Q: What surface does this nanobody cover on its target, a resolvase/invertase-type recombinase catalytic domain-containing protein from Nocardia?

The target is: MKFRPTAVGYLRCDVSGAQQQWDEDQIRSVAKRMGYDLAKIVVVDGRGNERPLVGLKTTVTRLGAEAVFTASLAHFPGEDVPADLVRSVDVVTVSPENTYARAGASS

The starting nanobody is: EVQLLESGGGEVQPGGSLRLSCAASGFTLSFRIMSWYRQAPGKQREWVSIILSNGNTYYAESVKGRFTISRDNAKNTLYLQMSSLRAEDTAVYYCARLKQYIDIDDLDGYIDYWGQGTLVTVKP

Folding the sequences together gives this model.
């Protein structure tokens, strides 16, 4: 029996632009290398979207995900790790590669 | 009120071409993820093509190279240019609008409005 923690990918299509397929592929590759089961990639339409993280947060909760993978912090509002998200999941960027550990976890 | 009105269907010989139109009202089409689906008699509805709000396009393997999705932002209209048509392309074609977020690997659960459909018949 093999157990892998669940992860969810997150991209704004207005941020990825022409690189969206490459960003998706990088997220899949990095998540696999880090030992996650990447269950879904949530793609959000950012134009006219007042609440771009709703779909991501709903998906994270429904799947019990332990990490969120994205291309870069530019995909988040304010271009920073959302405090309420990182309270419950690790956040991983792939370009550049960084891990932002859950705020409640030991350093 | 959101409306999607398809037109342009009809009868065509194998190898022929048609252009389907989907006139959208009640929203700005270029700000949304839009798609074409089709349903052949006795079959489940299947995805044909998608255009993301950033303009990127994707196609089902069965139509790649033959169909082109596009839009005219000034007319708020989505198009499907079909060429090299075959008998298996006979179906009712539907325009659909997707939610503002999707699972890129499973689009079916993310449609929030359907058009009424336009029939395409490819005669043998």
């Amino acid at each position: 029996m093999k157990f892998r923690p669940t992860a969810v990918g997150y991209l704004r299509c207005d941020v990825s632009g022409a690189q969206q397929q490459w960003d998706e592929d990088q997220i899949r590759s990095v998540a696999k290398r880090m030992g996650y089961d990447l269950a879904k990639i949530v793609v959000v339409d950012g134009r006219g979207n007042e609440r771009p993280l709703v779909g991501l947060k709903t998906t994270v909760t429904r799947l019990g995900a332990e990490a969120v993978f994205t291309a870069s912090l530019a995909h988040f509002p304010g271009e920073d790790v959302p405090a309420d998200l990182v309270r419950s999941v690790d956040v991983v960027t792939v370009s550049p590669e960084n891990t932002y550990a859950r705020a409640g976890a030991s350093s | 009120e959101v409306q999607l009105l398809e037109s342009g269907g009809g009868e065509v010989q194998p190898g022929g071409s048609l252009r389907l139109s989907c006139a959208a009202s009640g929203f700005t089409l270029s700000f949304r993820i839009m798609s074409w689906y089709r349903q052949a008699p006795g079959k489940q509805r299947e995805w044909v093509s998608i255009i993301l709000s950033n303009g990127n396009t994707y196609y089902a393997e069965s139509v790649k190279g033959r169909f082109t999705i596009s839009r005219d932002n000034a007319k708020n209209t989505l198009y499907l240019q079909m060429s090299s048509l075959r008998a298996e392309d006979t179906a009712v074609y539907y325009c659909a609008r997707l939610k503002q977020y999707i699972d890129i690997d499973d689009l079916d659960g993310y449609i929030d409005y359907w058009g009424q459909g336009t029939l395409v018949t490819v005669k043998p």

A: It covers a strand and the neighbouring helices and loops. The binder's CDR3 pairs backbone to backbone with target Ile41, Val43 and Asp45, while CDR2 lies by target Cys13, Gly17 and Gln20. Numbering is sequential along each chain, with no antibody scheme. All structures and binding changes here are computed by a model, not measured. Each mutant is built on and compared with the reference, the best design so far.

Q: Can a mutant with Tyr101 to Ile and Ile104 to Glu out-bind the starting design?

A: No, it is predicted to fall short. Binder Tyr101 lies against target Val42, Val44 and Gly55, and Ile104 against target Glu24, Ile41 and Val43. The mutant cannot be placed reliably. Losing the ring or bringing an acid near Glu24 could each be responsible.

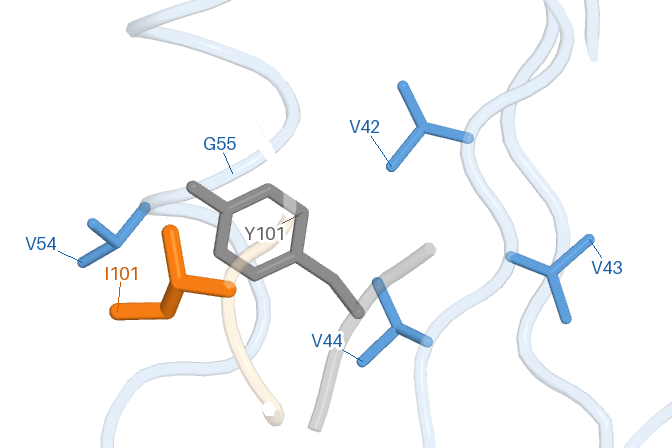
Tyr101 to Ile is laid onto the earlier pose, with the old side chain gray, the new one orange and target residues including Val42, Val44 and Gly55 blue. Dashes in these pictures mark polar contacts in a single prediction; some don't hold up in repeat predictions, and the text doesn't count them.

Q: Is the Asn56 to Ala mutant a weaker or stronger partner?

A: Stronger, the model predicts. Binder Asn56 hydrogen-bonds to the backbone of target Gly17, whereas alanine rests against target Gln20. Binder Leu52 also gains contact with target Cys13 and Gln20, and binder Arg32 forms a salt bridge with target Asp45, so the benefit may come from the loops settling differently. This becomes the reference.

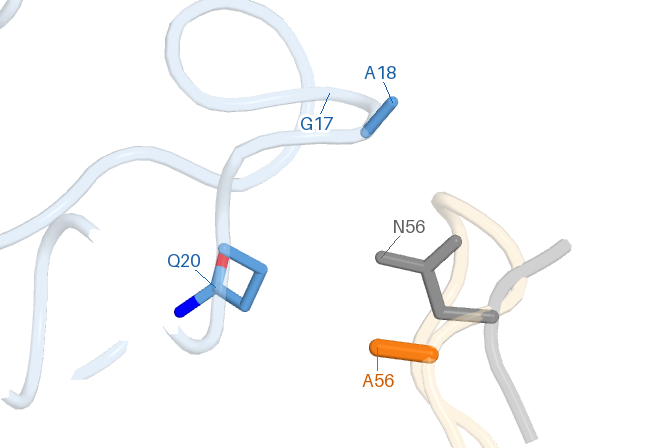
Asn56 to Ala is shown beside target Gly17, Ala18 and Gln20.

Q: Does Phe31 to His with Ala56 to Glu favour or disfavour binding?

A: It strongly disfavours predicted binding. In the reference, Phe31 leans on target Arg47 and Ala56 on target Gln20; the mutant's position is uncertain. Glutamate may crowd the space by Gln20, but its effect cannot be separated from the histidine's.

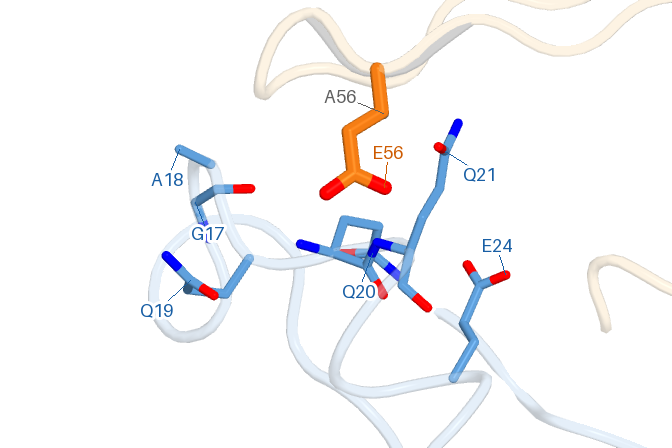
Ala56 to Glu is overlaid on the earlier pose near target Gly17, Gln20 and Glu24.

Q: Can Ser53 to Thr with Tyr101 to Phe out-bind the reference?

A: No, the prediction is roughly a tie, so the reference stays. Binder position 53 trades a hydrogen bond to target Asp45 for packing, while binder Gln100 gains a hydrogen bond to Asp45 and leaves target Asn49. Phe101 keeps the tyrosine's contacts with target Val42 and Gly55 and adds Val44 and Leu56. The ring seems sufficient here without its hydroxyl, unless the substitutions offset each other.

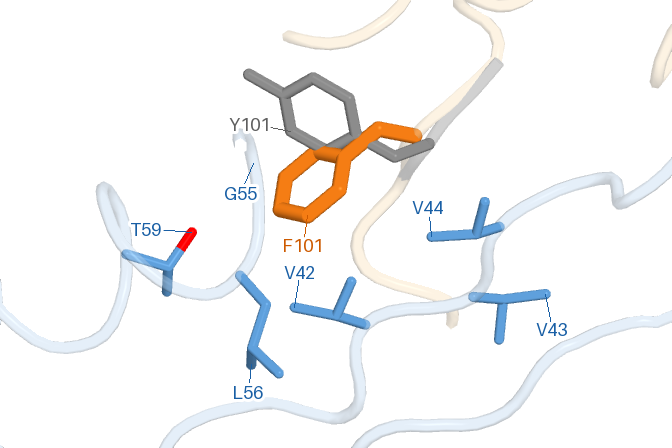
Tyr101 to Phe is shown with target Val42, Val44, Gly55 and Leu56.

Q: Do Asn54 to Leu and Asp105 to Leu make a weaker or stronger partner?

A: Much weaker, by prediction. Binder Asn54 hydrogen-bonds to target Gln20 and the backbone of Cys13 and Gly17, and binder Asp105 forms a salt bridge with target Arg28. Leucine side chains can do neither job, which may be why no dependable arrangement emerges.

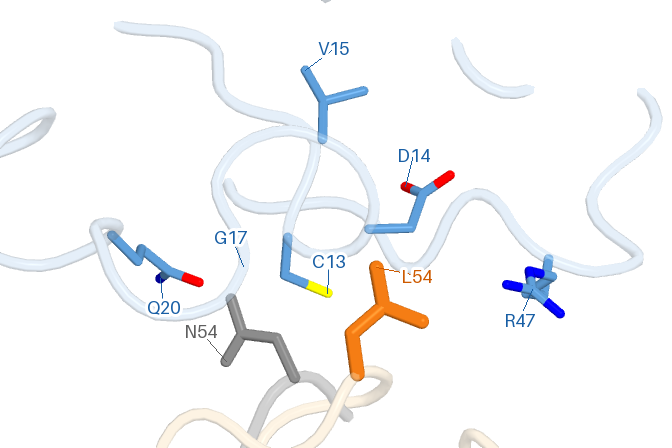
Asn54 to Leu is shown near target Cys13, Gly17 and Gln20.

Q: Comment on whether Leu52 to Phe with Asp103 to Glu favours binding.

A: It favours binding in the model, and both are carried forward. Leu52 touches target Cys13 and Gln20, while phenylalanine spans Gln20 and Val43. Glu103 stays against target Lys40, giving up the aspartate's salt bridge there for one with target Arg62 and a hydrogen bond to Thr59. Their longer reach plausibly outweighs losses elsewhere, including the bridge from binder Arg32 to target Asp45.

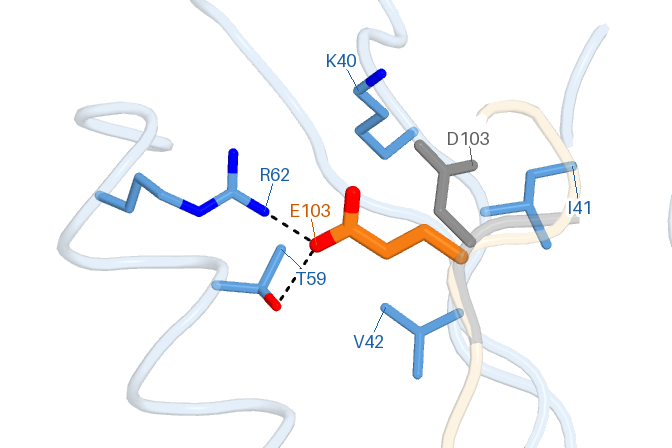
Asp103 to Glu is shown with target Lys40, Thr59 and Arg62.

Q: Can Tyr58 to Gln with Gln100 to Val beat this reference?

A: No, it is expected to fall far short. Binder Tyr58 both packs and hydrogen-bonds with target Gln21 and Glu24, and binder Gln100 pairs with the backbone of target Asp45. Valine could in principle keep that pairing, but without a trustworthy mutant structure the cause stays open.

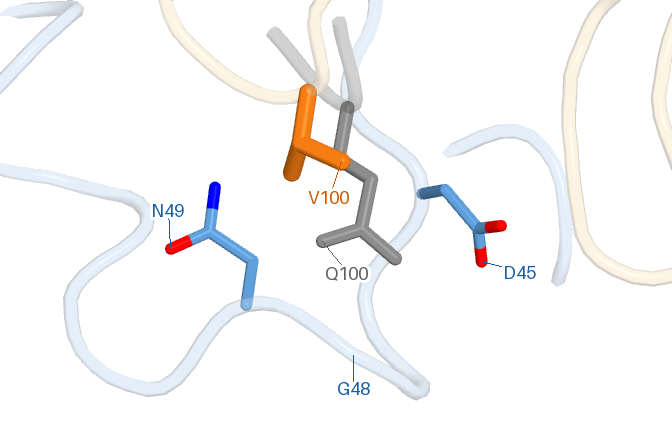
Gln100 to Val is laid onto the earlier pose by target Asp45, Gly48 and Asn49.

Q: Is Phe52 to Ser alone a weaker or stronger partner?

A: Far weaker, as computed, and its placement is unresolved. Serine is small and polar, so it probably leaves a gap where the ring covers target Gln20 and Val43.

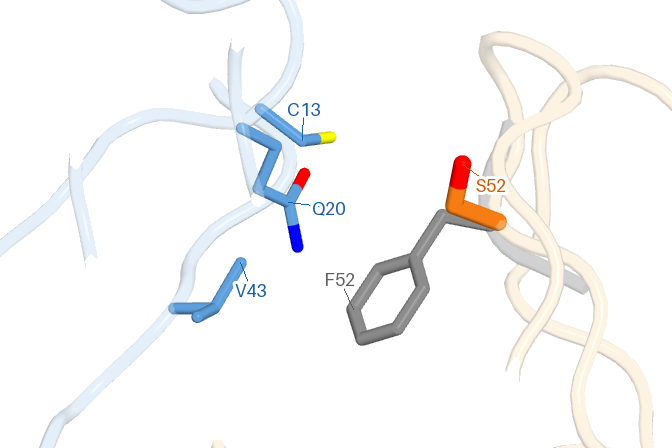
Phe52 to Ser is overlaid on the earlier pose with target Cys13, Gln20 and Val43.

Q: Does Phe52 to Leu with Tyr101 to Glu favour or disfavour binding?

A: It heavily disfavours modelled binding, leaving no convincing complex. Binder Tyr101 now lies on target Val42, Val44, Gly55 and Leu56, and hydrogen-bonds to Thr59 and the Gly55 backbone. Leucine may lose the Phe52 contact with target Val43, but earlier references tolerate it, so a charge on that greasy patch is the likelier problem.

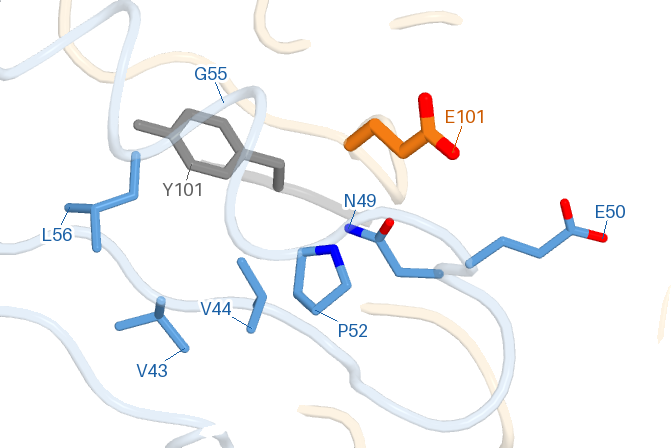
Tyr101 to Glu is laid onto the earlier pose near target Val44, Gly55 and Leu56.

Q: Can Phe52 to Asp with Ile102 to Val out-bind the reference?

A: No, its predicted binding is far poorer, with no settled fit. Both original side chains touch target Val43, and binder Ile102 also pairs with its backbone. Both substitutions probably strip nonpolar cover from that valine. The serine mutant suggests that losing the ring could be enough.

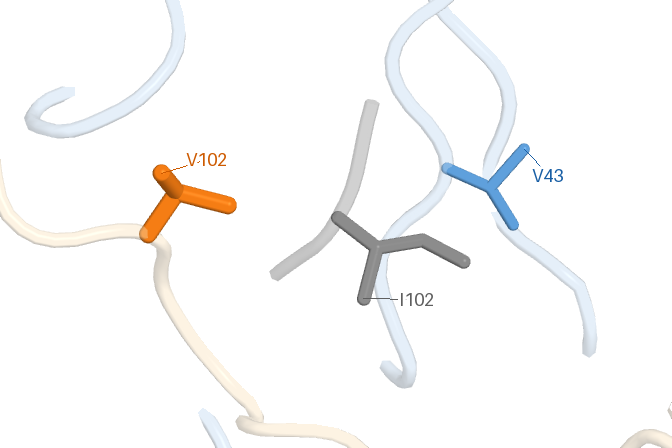
Ile102 to Val is overlaid on the earlier pose beside target Val43.

Q: Is the Glu103 to Ile mutant a weaker or stronger partner?

A: Weaker, it appears from the prediction. Isoleucine still rests on target Lys40 but loses the hydrogen bond to Thr59 and the salt bridge to Arg62. Added contact between binder Ile104 and target Glu24 apparently cannot replace these polar links.

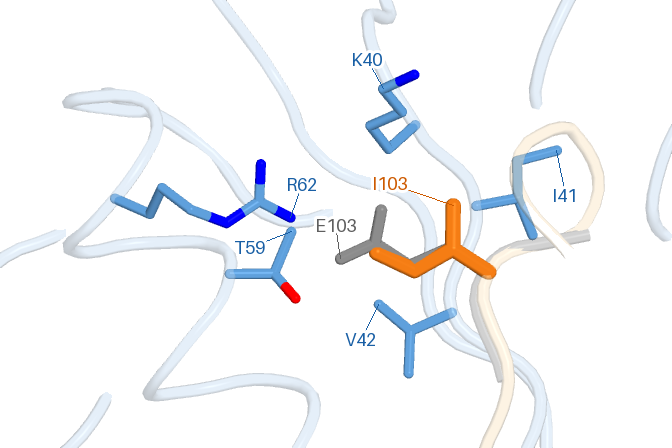
Glu103 to Ile is shown with target Lys40, Thr59 and Arg62.

Q: Comment on whether Asp106 to Tyr favours or disfavours binding.

A: It is predicted to disfavour it. Binder Asp106 forms a salt bridge with target Lys40, which tyrosine only grazes. Binder Ile104 again gains contact with target Glu24, but the charge pairing seems worth more.

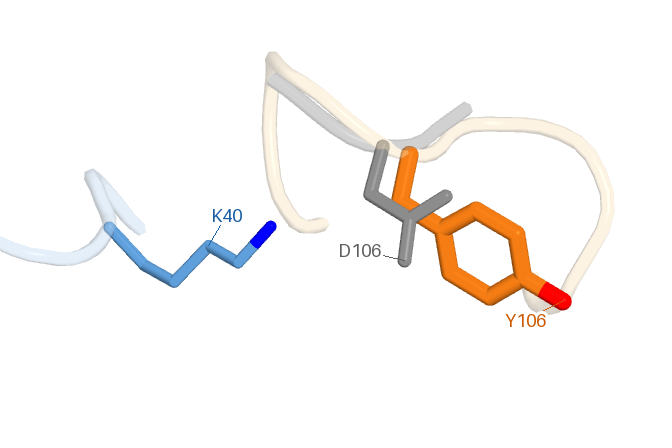
Asp106 to Tyr is shown beside target Lys40.

Q: Can Phe52 to Gln with Ile104 to Trp outdo the reference?

A: No, it falls far short in the model, which cannot position it with confidence. Glutamine removes the ring from target Gln20 and Val43. Tryptophan may be too bulky where binder Ile104 fits against target Ile41 and Val43 and pairs with the Ile41 backbone. Either could explain the drop.

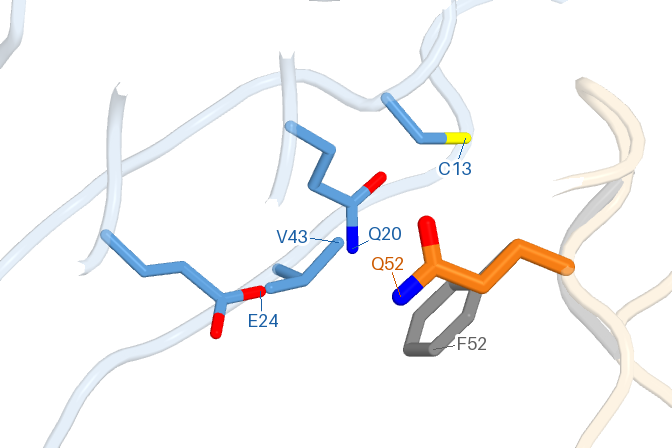
Phe52 to Gln is laid onto the earlier pose near target Cys13, Gln20 and Val43.

Q: Does Tyr110 to Asn make a weaker or stronger partner?

A: Much weaker, according to the prediction. Binder Tyr110 only brushes target Arg62, and asparagine makes no lasting contact, while binder Ile104 picks up target Glu24. These contacts do not explain so large a loss. The tyrosine might help hold CDR3 in shape.

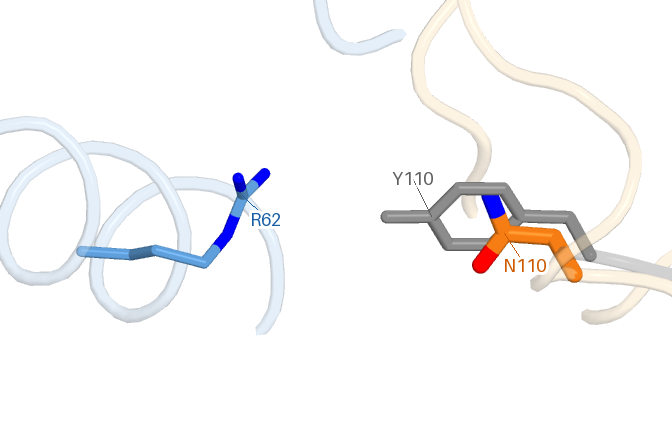
Tyr110 to Asn is shown with target Arg62.

Q: Does Phe31 to Glu with Ala56 to Asn favour or disfavour binding?

A: It favours predicted binding, and this mutant becomes the reference. Binder position 31 gives up packing against target Arg47 and just skims Asp45. Ala56 has no consistent contact by now, whereas asparagine hydrogen-bonds to target Gln20 and the Gly17 backbone; binder Asn54 stops packing against Gly17. Since alanine beats asparagine in the starting design, either the changed surroundings or Glu31 may account for the gain.

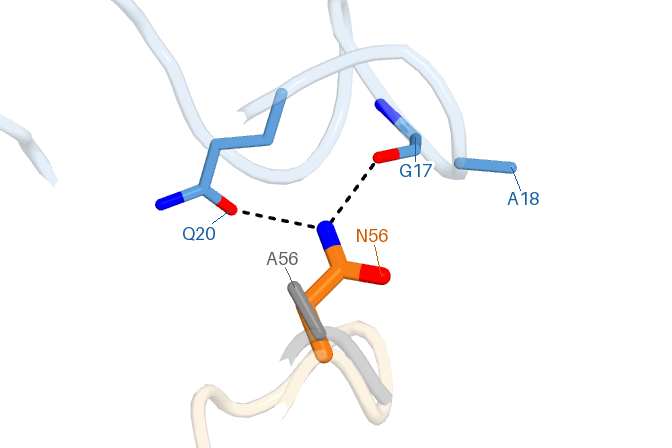
Ala56 to Asn is shown beside target Gly17, Ala18 and Gln20.

Q: Can Asn54 to Ser with Tyr58 to Arg out-bind that reference?

A: Yes, the model says it can, and both are kept. Ser54 stays against target Cys13 but lacks the asparagine's hydrogen bonds, and binder Asn56 loses its bond to target Gln20. Where Tyr58 touches target Gln21 and hydrogen-bonds to Glu24, arginine hydrogen-bonds to Gln21 and forms a salt bridge with Glu24. The bridge from binder Arg32 to target Asp45 also returns. Better charge matching may outweigh the lost bonds, though neither substitution is tested alone.

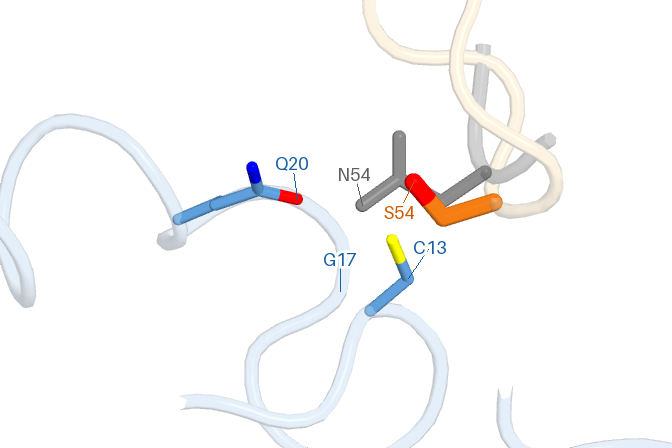
Asn54 to Ser is shown with target Cys13, Gly17 and Gln20.

Q: Is the mutant with Glu31 to Ile and Ile104 to Pro a weaker or stronger partner?

A: Far weaker in the prediction, with no reliable docking. Binder Glu31 only grazes target Asp45 and Arg47, while binder Ile104 packs and pairs backbones with target Ile41. Proline lacks an amide hydrogen and tends to disrupt strands, making it the more probable cause.

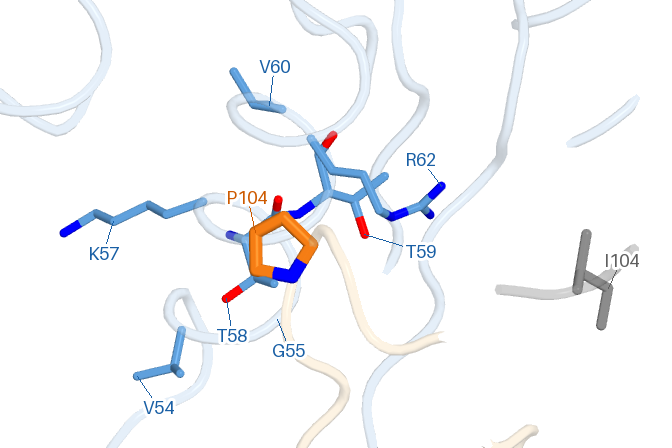
Ile104 to Pro is overlaid on the earlier pose, with target Gly55, Thr59 and Arg62 among the residues drawn.

Q: Which design is best overall?

A: The one carrying Phe31 to Glu, Leu52 to Phe, Asn54 to Ser, Tyr58 to Arg and Asp103 to Glu, with position 56 back at asparagine. It is predicted to bind far better than the start, and its interface is modelled with confidence.

Its sequence is: EVQLLESGGGEVQPGGSLRLSCAASGFTLSERIMSWYRQAPGKQREWVSIIFSSGNTRYAESVKGRFTISRDNAKNTLYLQMSSLRAEDTAVYYCARLKQYIEIDDLDGYIDYWGQGTLVTVKP

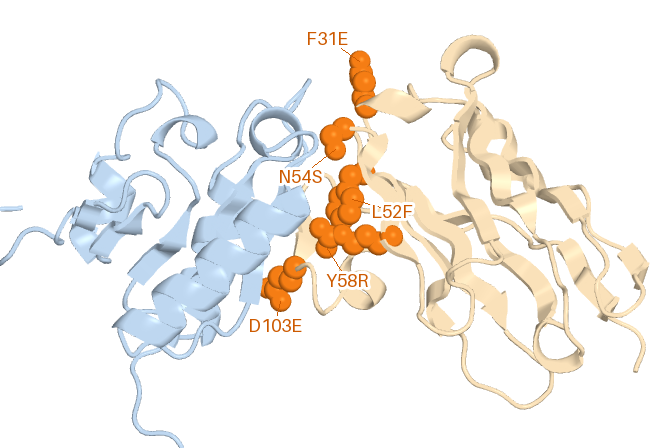
The whole final complex is shown with the target pale blue, the binder pale orange and side chains that differ from the start as orange spheres.

Q: What does this target want from a binder?

A: The predictions favour a CDR3 strand whose positions 100, 102 and 104 pair with the backbone of target Asp45, Val43 and Ile41. They favour nonpolar cover around it: isoleucines at binder 102 and 104, an aromatic ring at 101 over target Val44 and Gly55, and phenylalanine at 52 between target Cys13, Gln20 and Val43.

Around that core, they favour complementary charges: binder Glu103 for target Arg62, Asp105 for target Arg28, Arg58 for target Glu24 and Arg32 for target Asp45. Binder Asp106 and Tyr110 are worth keeping, although neither is a main contact in the final complex. Binder positions 31, 53, 54 and 56 accept some variation, depending on context.

The clearest things to avoid are a small polar residue at 52, loss of the acid at 103 or 106, and asparagine at 110. Paired substitutions also suggest, less firmly, avoiding an acid at 101 or 104, and proline or a bulky ring at 104.